The target is a SiaC family regulatory phosphoprotein domain-containing protein from unclassified Bacteroidota.

Target sequence (residues unprefixed): MNAQIIEPTIQTPYICFDPHNNKFEISGKSLPEDADEFYKPLIKWLENYKKNPNKETNFNIKLDYYNTSSARYINTIIKVLANLSLTHKVKIFWYYREIDEDMQLMGEGYSESTGVDFELVEI

Starting antibody Fv (heavy chain H:, light chain L:, each numbered sequentially): VH: QVQLQESGPGLVAPSQSLSITCTVSGFSLTDSTVNWVRQPPGKGLEWLGMITFFDFKFYNSALKSRLSISKDNSKSQVFLKMNSLHTDDTARYYCARREDDGLAYWGQGTTLTVSS VL: DIVLTQSPASLSASVGETVTITCRASGNLGRYVAWYQQKQGKSPQLLVYYLDFLGDGVPSRFSGSGSGTQYSLKINSLQPEDFGSYYCQHRNGPLRTFGGGTKLEIK

Computed backbone of the complex, before any changes:
């Protein structure tokens, strides 16, 4: 399965979904004007990845900021990973800056509501 | 101009339920986290819980079994429900908007008296 | 759960004096400390958040400091409007705890 790598822009995050190197990352800022256009292909990629996943998936979410429309897609990505976790090892690393309570609360809320193995990483 | 206003029943009997409404203006509940805090007469402040902009809820651990927080974004209202009231629940109840790491905007509070 | 103990419980001071209110914790609070002022019959008002950031419109005579388990609010050159009650507050993730309060009275 081919890696999905997207370079960051001022409004869109870095994406690295690379099963061969076992690297899964969303990082930077997520303020896309069209969140559907940016995220739907990534969700389709992850749904296809679930058909033949790695034994263990360590997924890194390191967003400095994201808007409400991106939040819906981040929620969808986490739900796809939660479904994968029923059959395979999944661990989500959720990064938040010390001063960013909103980002911390999102990670805490997802950890509590999904039961996926979250590690909240203060930076 | 950011404003919060609490409204509630004023007087309730023990073992009944409390429902307090926080009506907000000057900001959207889809962008803000709202907290509930109470203050018994002559005593200090006690945090009760919060509802985030993304509808996640967190509660004071000692009260969690009796508390429920919800909201209606279209009506700009946040709701606090507390079951199985005791006389010790007599207090002034506040809602407050969090901004950054602090509770920056407070309502005037509403008094609840729990008495038979 | 972290327990916060404020001292003194009550403090008398004159206009123009400098006072310090202390908040001690049962564990390390980091920078997640806030201070609130409550005048009699009024809602609390944010003074300091994130250890030492002043709230909007708060005079620079207020300052927060501390580390580990001991934190302080300092009020330089007391003004008549500064008398009232003061509360420290810590958060651990979403969970917030208030100190017991300090009543600052005019001497």

All structures and binding effects here are computed, so however plausible, they are predictions rather than measurements.

## Variant 1

Q: Does the variant with leucine in place of H:Phe58 and histidine in place of H:Asp100 show enhanced predicted affinity over the starting design?

A: No, greatly diminished. In CDR-H2, H:Phe58 lies against Leu105, Glu108 and Gly109 of a target helix, while leucine keeps only Leu105. In CDR-H3, H:Asp100 grazes Glu101, whereas the histidine's backbone hydrogen-bonds to Thr68. The binder sits differently, and neither substitution can be blamed alone.

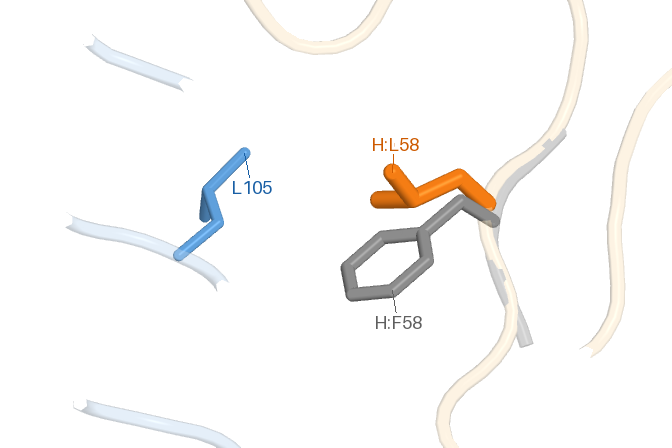
Leucine in place of H:Phe58 near Leu105, with the old binder laid onto the new pose (old side chain gray, new orange, target blue). The close-ups each come from a single predicted structure, whose polar contacts are dashed; the description keeps to bonds found in a majority of the models.

## Variant 2

Q: If the binder carried phenylalanine in place of H:Met50 and glycine in place of H:Phe58, would its predicted binding get stronger?

A: No, it would weaken sharply. Both original CDR-H2 side chains cover Leu105, and the variant cannot be placed reliably. Crowding from the new ring, a gap left by glycine, or both may be responsible.

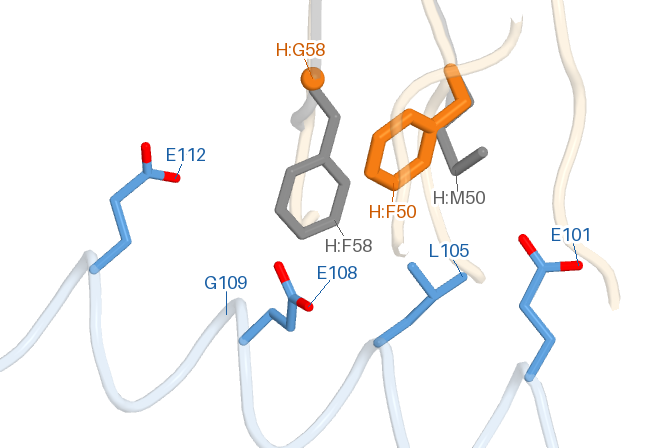
Phenylalanine at H:50 and glycine at H:58, laid onto the earlier pose near Leu105, Glu108 and Gly109.

## Variant 3

Q: With serine in place of L:Asn92, would the modelled binder hold the target more firmly?

A: No, about as firmly as before. Neither side chain at this CDR-L3 position touches the target consistently. The framework salt bridge from H:Lys64 to Glu112 disappears, suggesting it is dispensable.

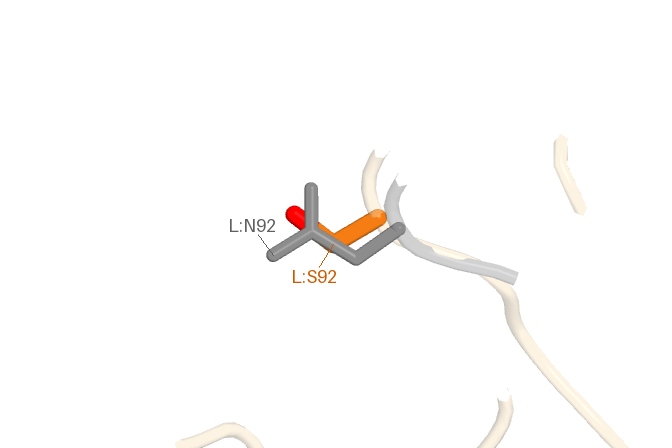
Serine in place of L:Asn92, with no target residue close enough to draw.

## Variant 4

Q: The variant with tyrosine in place of L:Arg91 and the current lead, still the starting design, are predicted to bind about equally. True or false?

A: False; the variant is predicted to bind far worse. This CDR-L3 arginine rests against Glu101, forms a salt bridge with it and hydrogen-bonds to Gln104. Tyrosine yields no dependable pose, probably because a neutral, rigid ring cannot replace a long, positive side chain there.

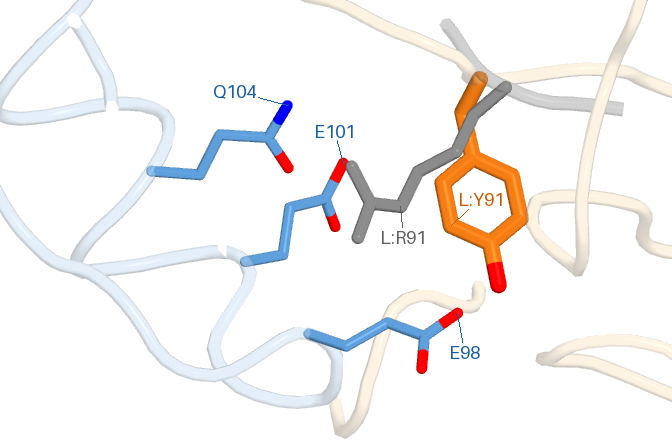
Tyrosine in place of L:Arg91, with Glu98, Glu101 and Gln104.

## Variant 5

Q: I'm considering tryptophan in place of H:Thr33. Is predicted binding better or worse than the current lead's?

A: Worse; it drops steeply. The small CDR-H1 threonine only brushes Asp102, and with tryptophan no convincing complex emerges. There is likely too little room for so large a ring.

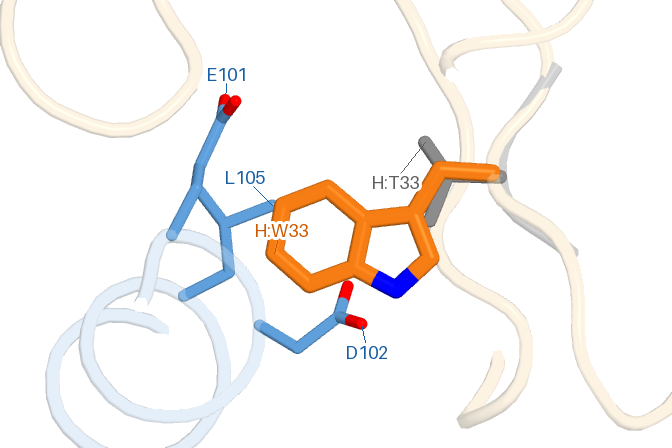
Tryptophan in place of H:Thr33, laid onto the earlier pose near Glu101, Asp102 and Leu105.

## Variant 6

Q: Do glycine in place of L:Phe53 and lysine in place of L:Arg96 enhance predicted affinity?

A: No, it is comparable. Glycine gives up the CDR-L2 contact with Ile99, and L:Pro94 leaves Leu105, but lysine preserves the CDR-L3 salt bridge to Glu101. The retained charge may matter more than the lost packing.

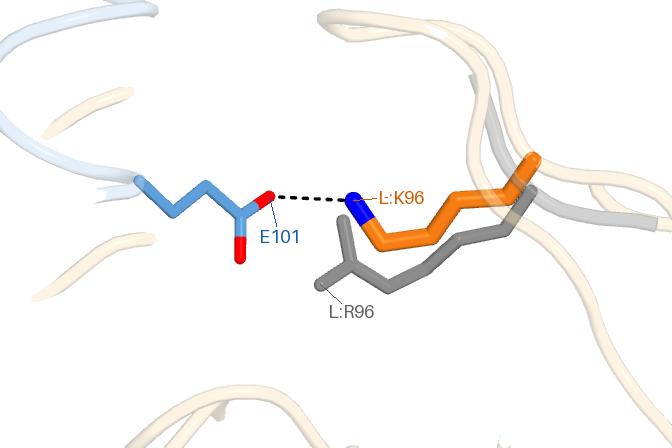
Lysine in place of L:Arg96, with Glu101.

## Variant 7

Q: If the binder carried histidine in place of H:Met50, would its computed binding get stronger?

A: No, it would weaken instead. Both residues contact Leu105, though a polar ring plausibly suits that leucine less than flexible, nonpolar methionine does. L:Pro94 also leaves Leu105, but variant 6 tolerates that.

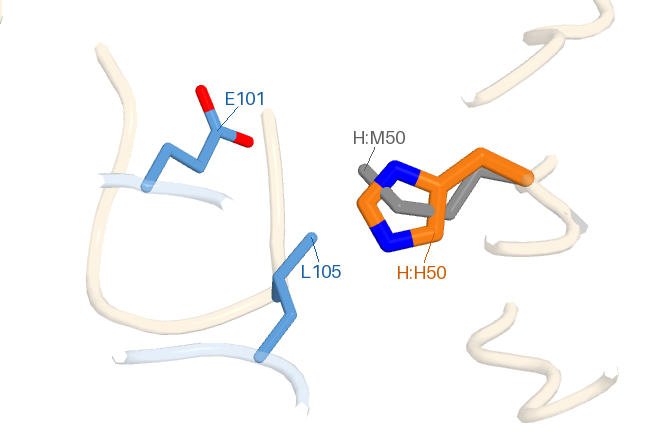
Histidine in place of H:Met50, with Glu101 and Leu105.

## Variant 8

Q: With glutamine in place of L:Gly93, would the modelled binder hold on more firmly?

A: No, less firmly. This CDR-L3 glycine skims Glu101, Gln104, Leu105 and Glu108; glutamine skims only Glu108. L:Pro94 loses Leu105, while L:Arg31 and L:Arg91 gain contacts with Glu98. A side chain here may keep the loop from settling against the helix.

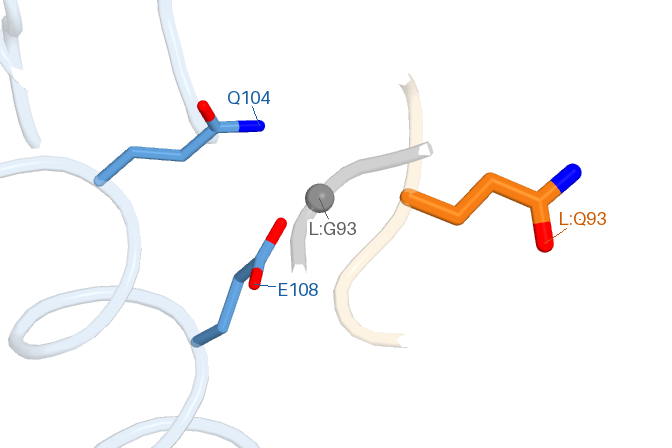
Glutamine in place of L:Gly93, with Gln104 and Glu108.

## Variant 9

Q: The variant with lysine in place of H:Arg98 and the current lead are predicted to bind about equally. True or false?

A: False; the variant is predicted to bind better and becomes the current lead. Both CDR-H3 side chains lie against Glu101 and form salt bridges with Glu101 and Asp102, so the contacts do not explain the gain. Slimmer lysine may simply fit more comfortably.

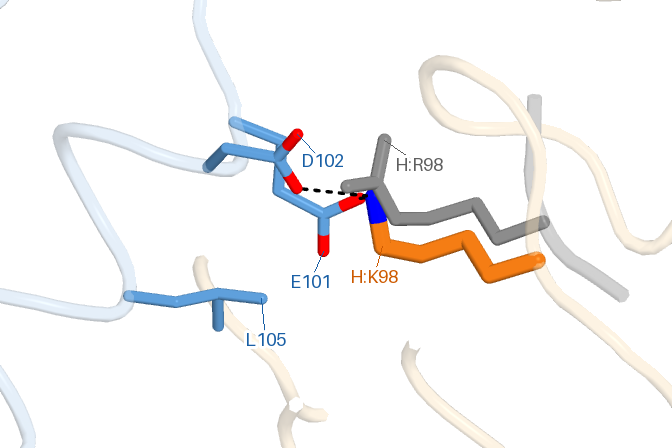
Lysine in place of H:Arg98, with Glu101, Asp102 and Leu105.

## Variant 10

Q: I'm weighing asparagine in place of H:Asp101 together with lysine in place of L:Tyr32. Is predicted binding better or worse than the current lead's?

A: Better; it improves, and both substitutions join H:Lys98 in the current lead. The CDR-H3 aspartate presses against the like-charged Glu101, whereas neutral asparagine hydrogen-bonds to the Ile99 backbone. In CDR-L1, lysine trades tyrosine's hydrogen bonds to Glu122 and the Glu98 backbone for a Glu122 salt bridge, still touching Glu98. L:Pro94 loses Leu105. Both substitutions plausibly suit this acidic surface, but their contributions cannot be separated.

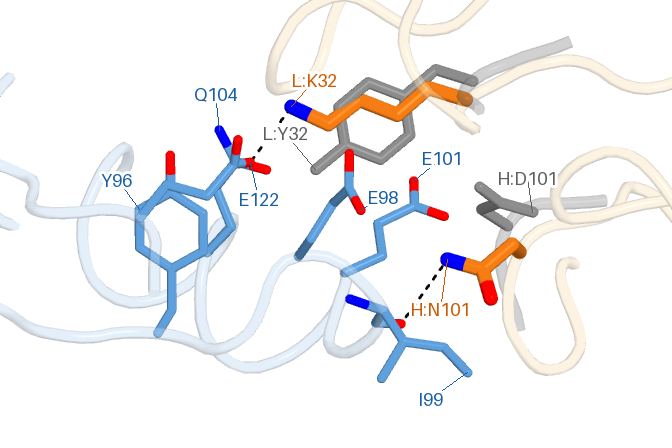
Asparagine at H:101 and lysine at L:32, with Glu98, Ile99, Glu101 and Glu122.

## Variant 11

Q: Do tyrosine in place of H:Phe58 and serine in place of L:Tyr50 enhance predicted affinity over the current lead?

A: No, it is greatly diminished. The new tyrosine hydrogen-bonds to the backbone of Leu105 and Gly109, but of phenylalanine's packing against Leu105, Glu108, Gly109 and Glu112 it keeps only the first. In CDR-L2, serine abandons Glu98 and Ile99. L:Arg91 also loses its bonds to Glu101 and Gln104. The new contacts, including some elsewhere, apparently fail to compensate; either substitution could be responsible.

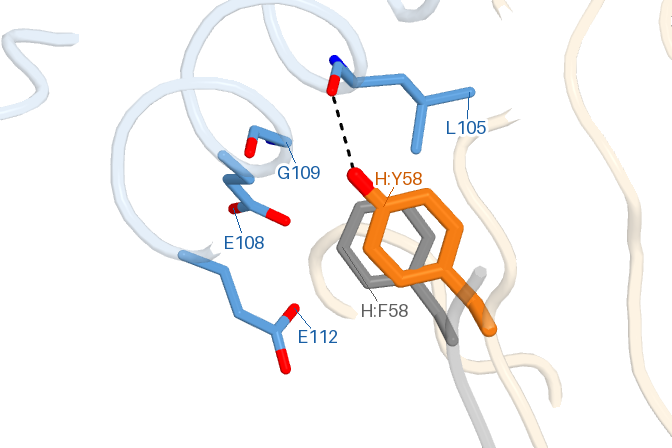
Tyrosine in place of H:Phe58, with Leu105, Glu108, Gly109 and Glu112.

## Variant 12

Q: If the binder carried histidine in place of L:Tyr50, would its predicted binding get stronger?

A: No, it would stay about the same, and tyrosine remains. Histidine packs less against Glu98 but still hydrogen-bonds to it and touches Ile99, so either polar ring seems adequate. L:Arg91 exchanges its Glu101 salt bridge for a hydrogen bond to the Glu98 backbone, so that bridge alone may not explain variant 4.

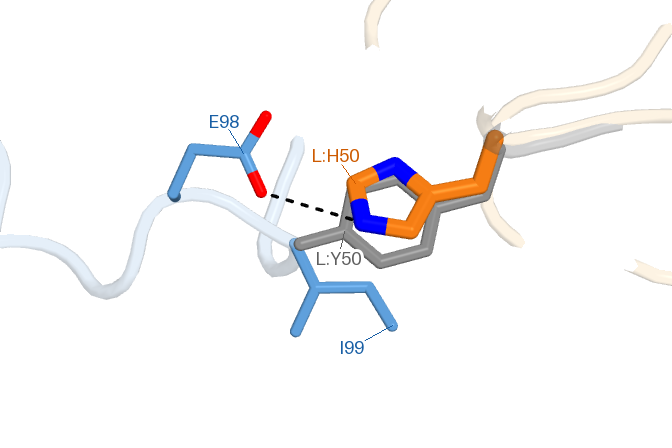
Histidine in place of L:Tyr50, with Glu98 and Ile99.

## Variant 13

Q: With arginine in place of H:Phe58 and phenylalanine in place of L:Tyr50, would the modelled binder hold on more firmly?

A: No, less firmly. Arginine touches Glu108 and forms a salt bridge with Glu112 but leaves Leu105 and Gly109. Nearby, H:Phe54 loses Asn75 and Tyr110, and H:Phe56 loses Met106. L:Phe50 keeps tyrosine's packing without its Glu98 hydrogen bond, while L:Arg31 and L:Lys32 gain bonds to Glu98. Added charge pairing seemingly cannot offset these combined losses.

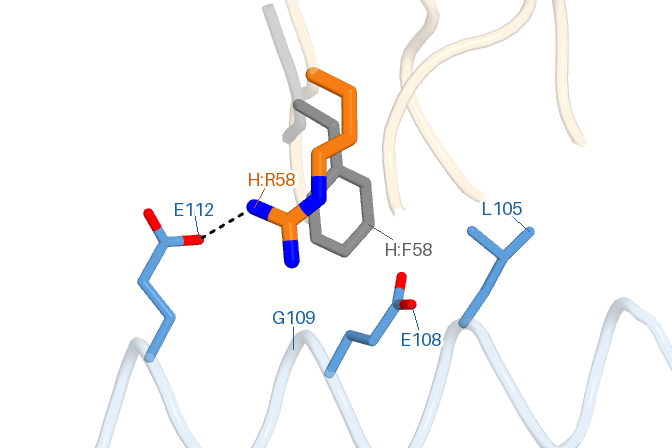
Arginine in place of H:Phe58, with Leu105, Glu108, Gly109 and Glu112.

## Variant 14

Q: The variant with valine in place of H:Thr52 and glutamate in place of L:Gly93 is predicted to bind about as well as the current lead. True or false?

A: False; it is predicted to bind worse. In CDR-H2, threonine sits against Leu105, which valine hardly reaches. Glutamate, like glycine, only grazes Gln104 and Glu108, but brings bulk and negative charge to an acidic helix. Among other shifts, L:Arg91 loses its Glu101 salt bridge and L:Phe53 leaves Ile99. Either substitution may contribute.

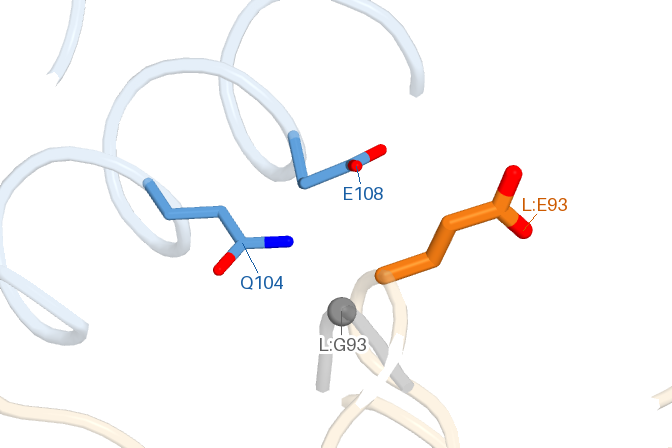
Glutamate in place of L:Gly93, with Gln104 and Glu108.

## What the predictions favor

The best design is variant 10, carrying H:Lys98, H:Asn101 and L:Lys32. It has a confidently modelled interface and is predicted to bind far better than the starting design.

Final sequence: VH: QVQLQESGPGLVAPSQSLSITCTVSGFSLTDSTVNWVRQPPGKGLEWLGMITFFDFKFYNSALKSRLSISKDNSKSQVFLKMNSLHTDDTARYYCARKEDNGLAYWGQGTTLTVSS VL: DIVLTQSPASLSASVGETVTITCRASGNLGRKVAWYQQKQGKSPQLLVYYLDFLGDGVPSRFSGSGSGTQYSLKINSLQPEDFGSYYCQHRNGPLRTFGGGTKLEIK

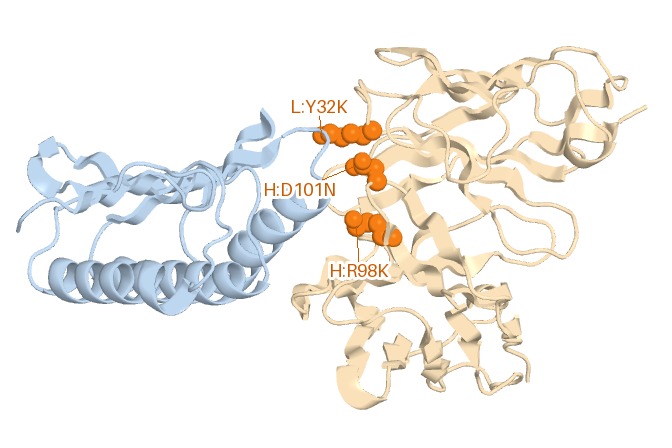
The final complex, with the target pale blue, the binder pale orange and substituted side chains as orange spheres.

The predictions favor nonpolar cover for the helical face around Leu105, Met106, Gly109 and Tyr110. H:Met50 and H:Thr52 meet Leu105, beside phenylalanines at H:53, H:54, H:56 and H:58. Every variant replacing H:Phe58 fares worse, though each carries a second substitution.

The acidic patch favors positive side chains: lysine at H:98 for Glu101 and Asp102, arginine at L:91, and arginine or lysine at L:96. Neutral H:Asn101 and positive L:Lys32, facing Glu122, help as a pair. A hydrogen-bonding ring at L:50 suits Glu98 and Ile99, while L:92 and L:53 appear tolerant.

The predictions argue against bulk at H:33 and L:93, rings at H:50 and L:91, and probably both negative charge beside the target's glutamates and polar bonds gained at the expense of CDR-H2 packing.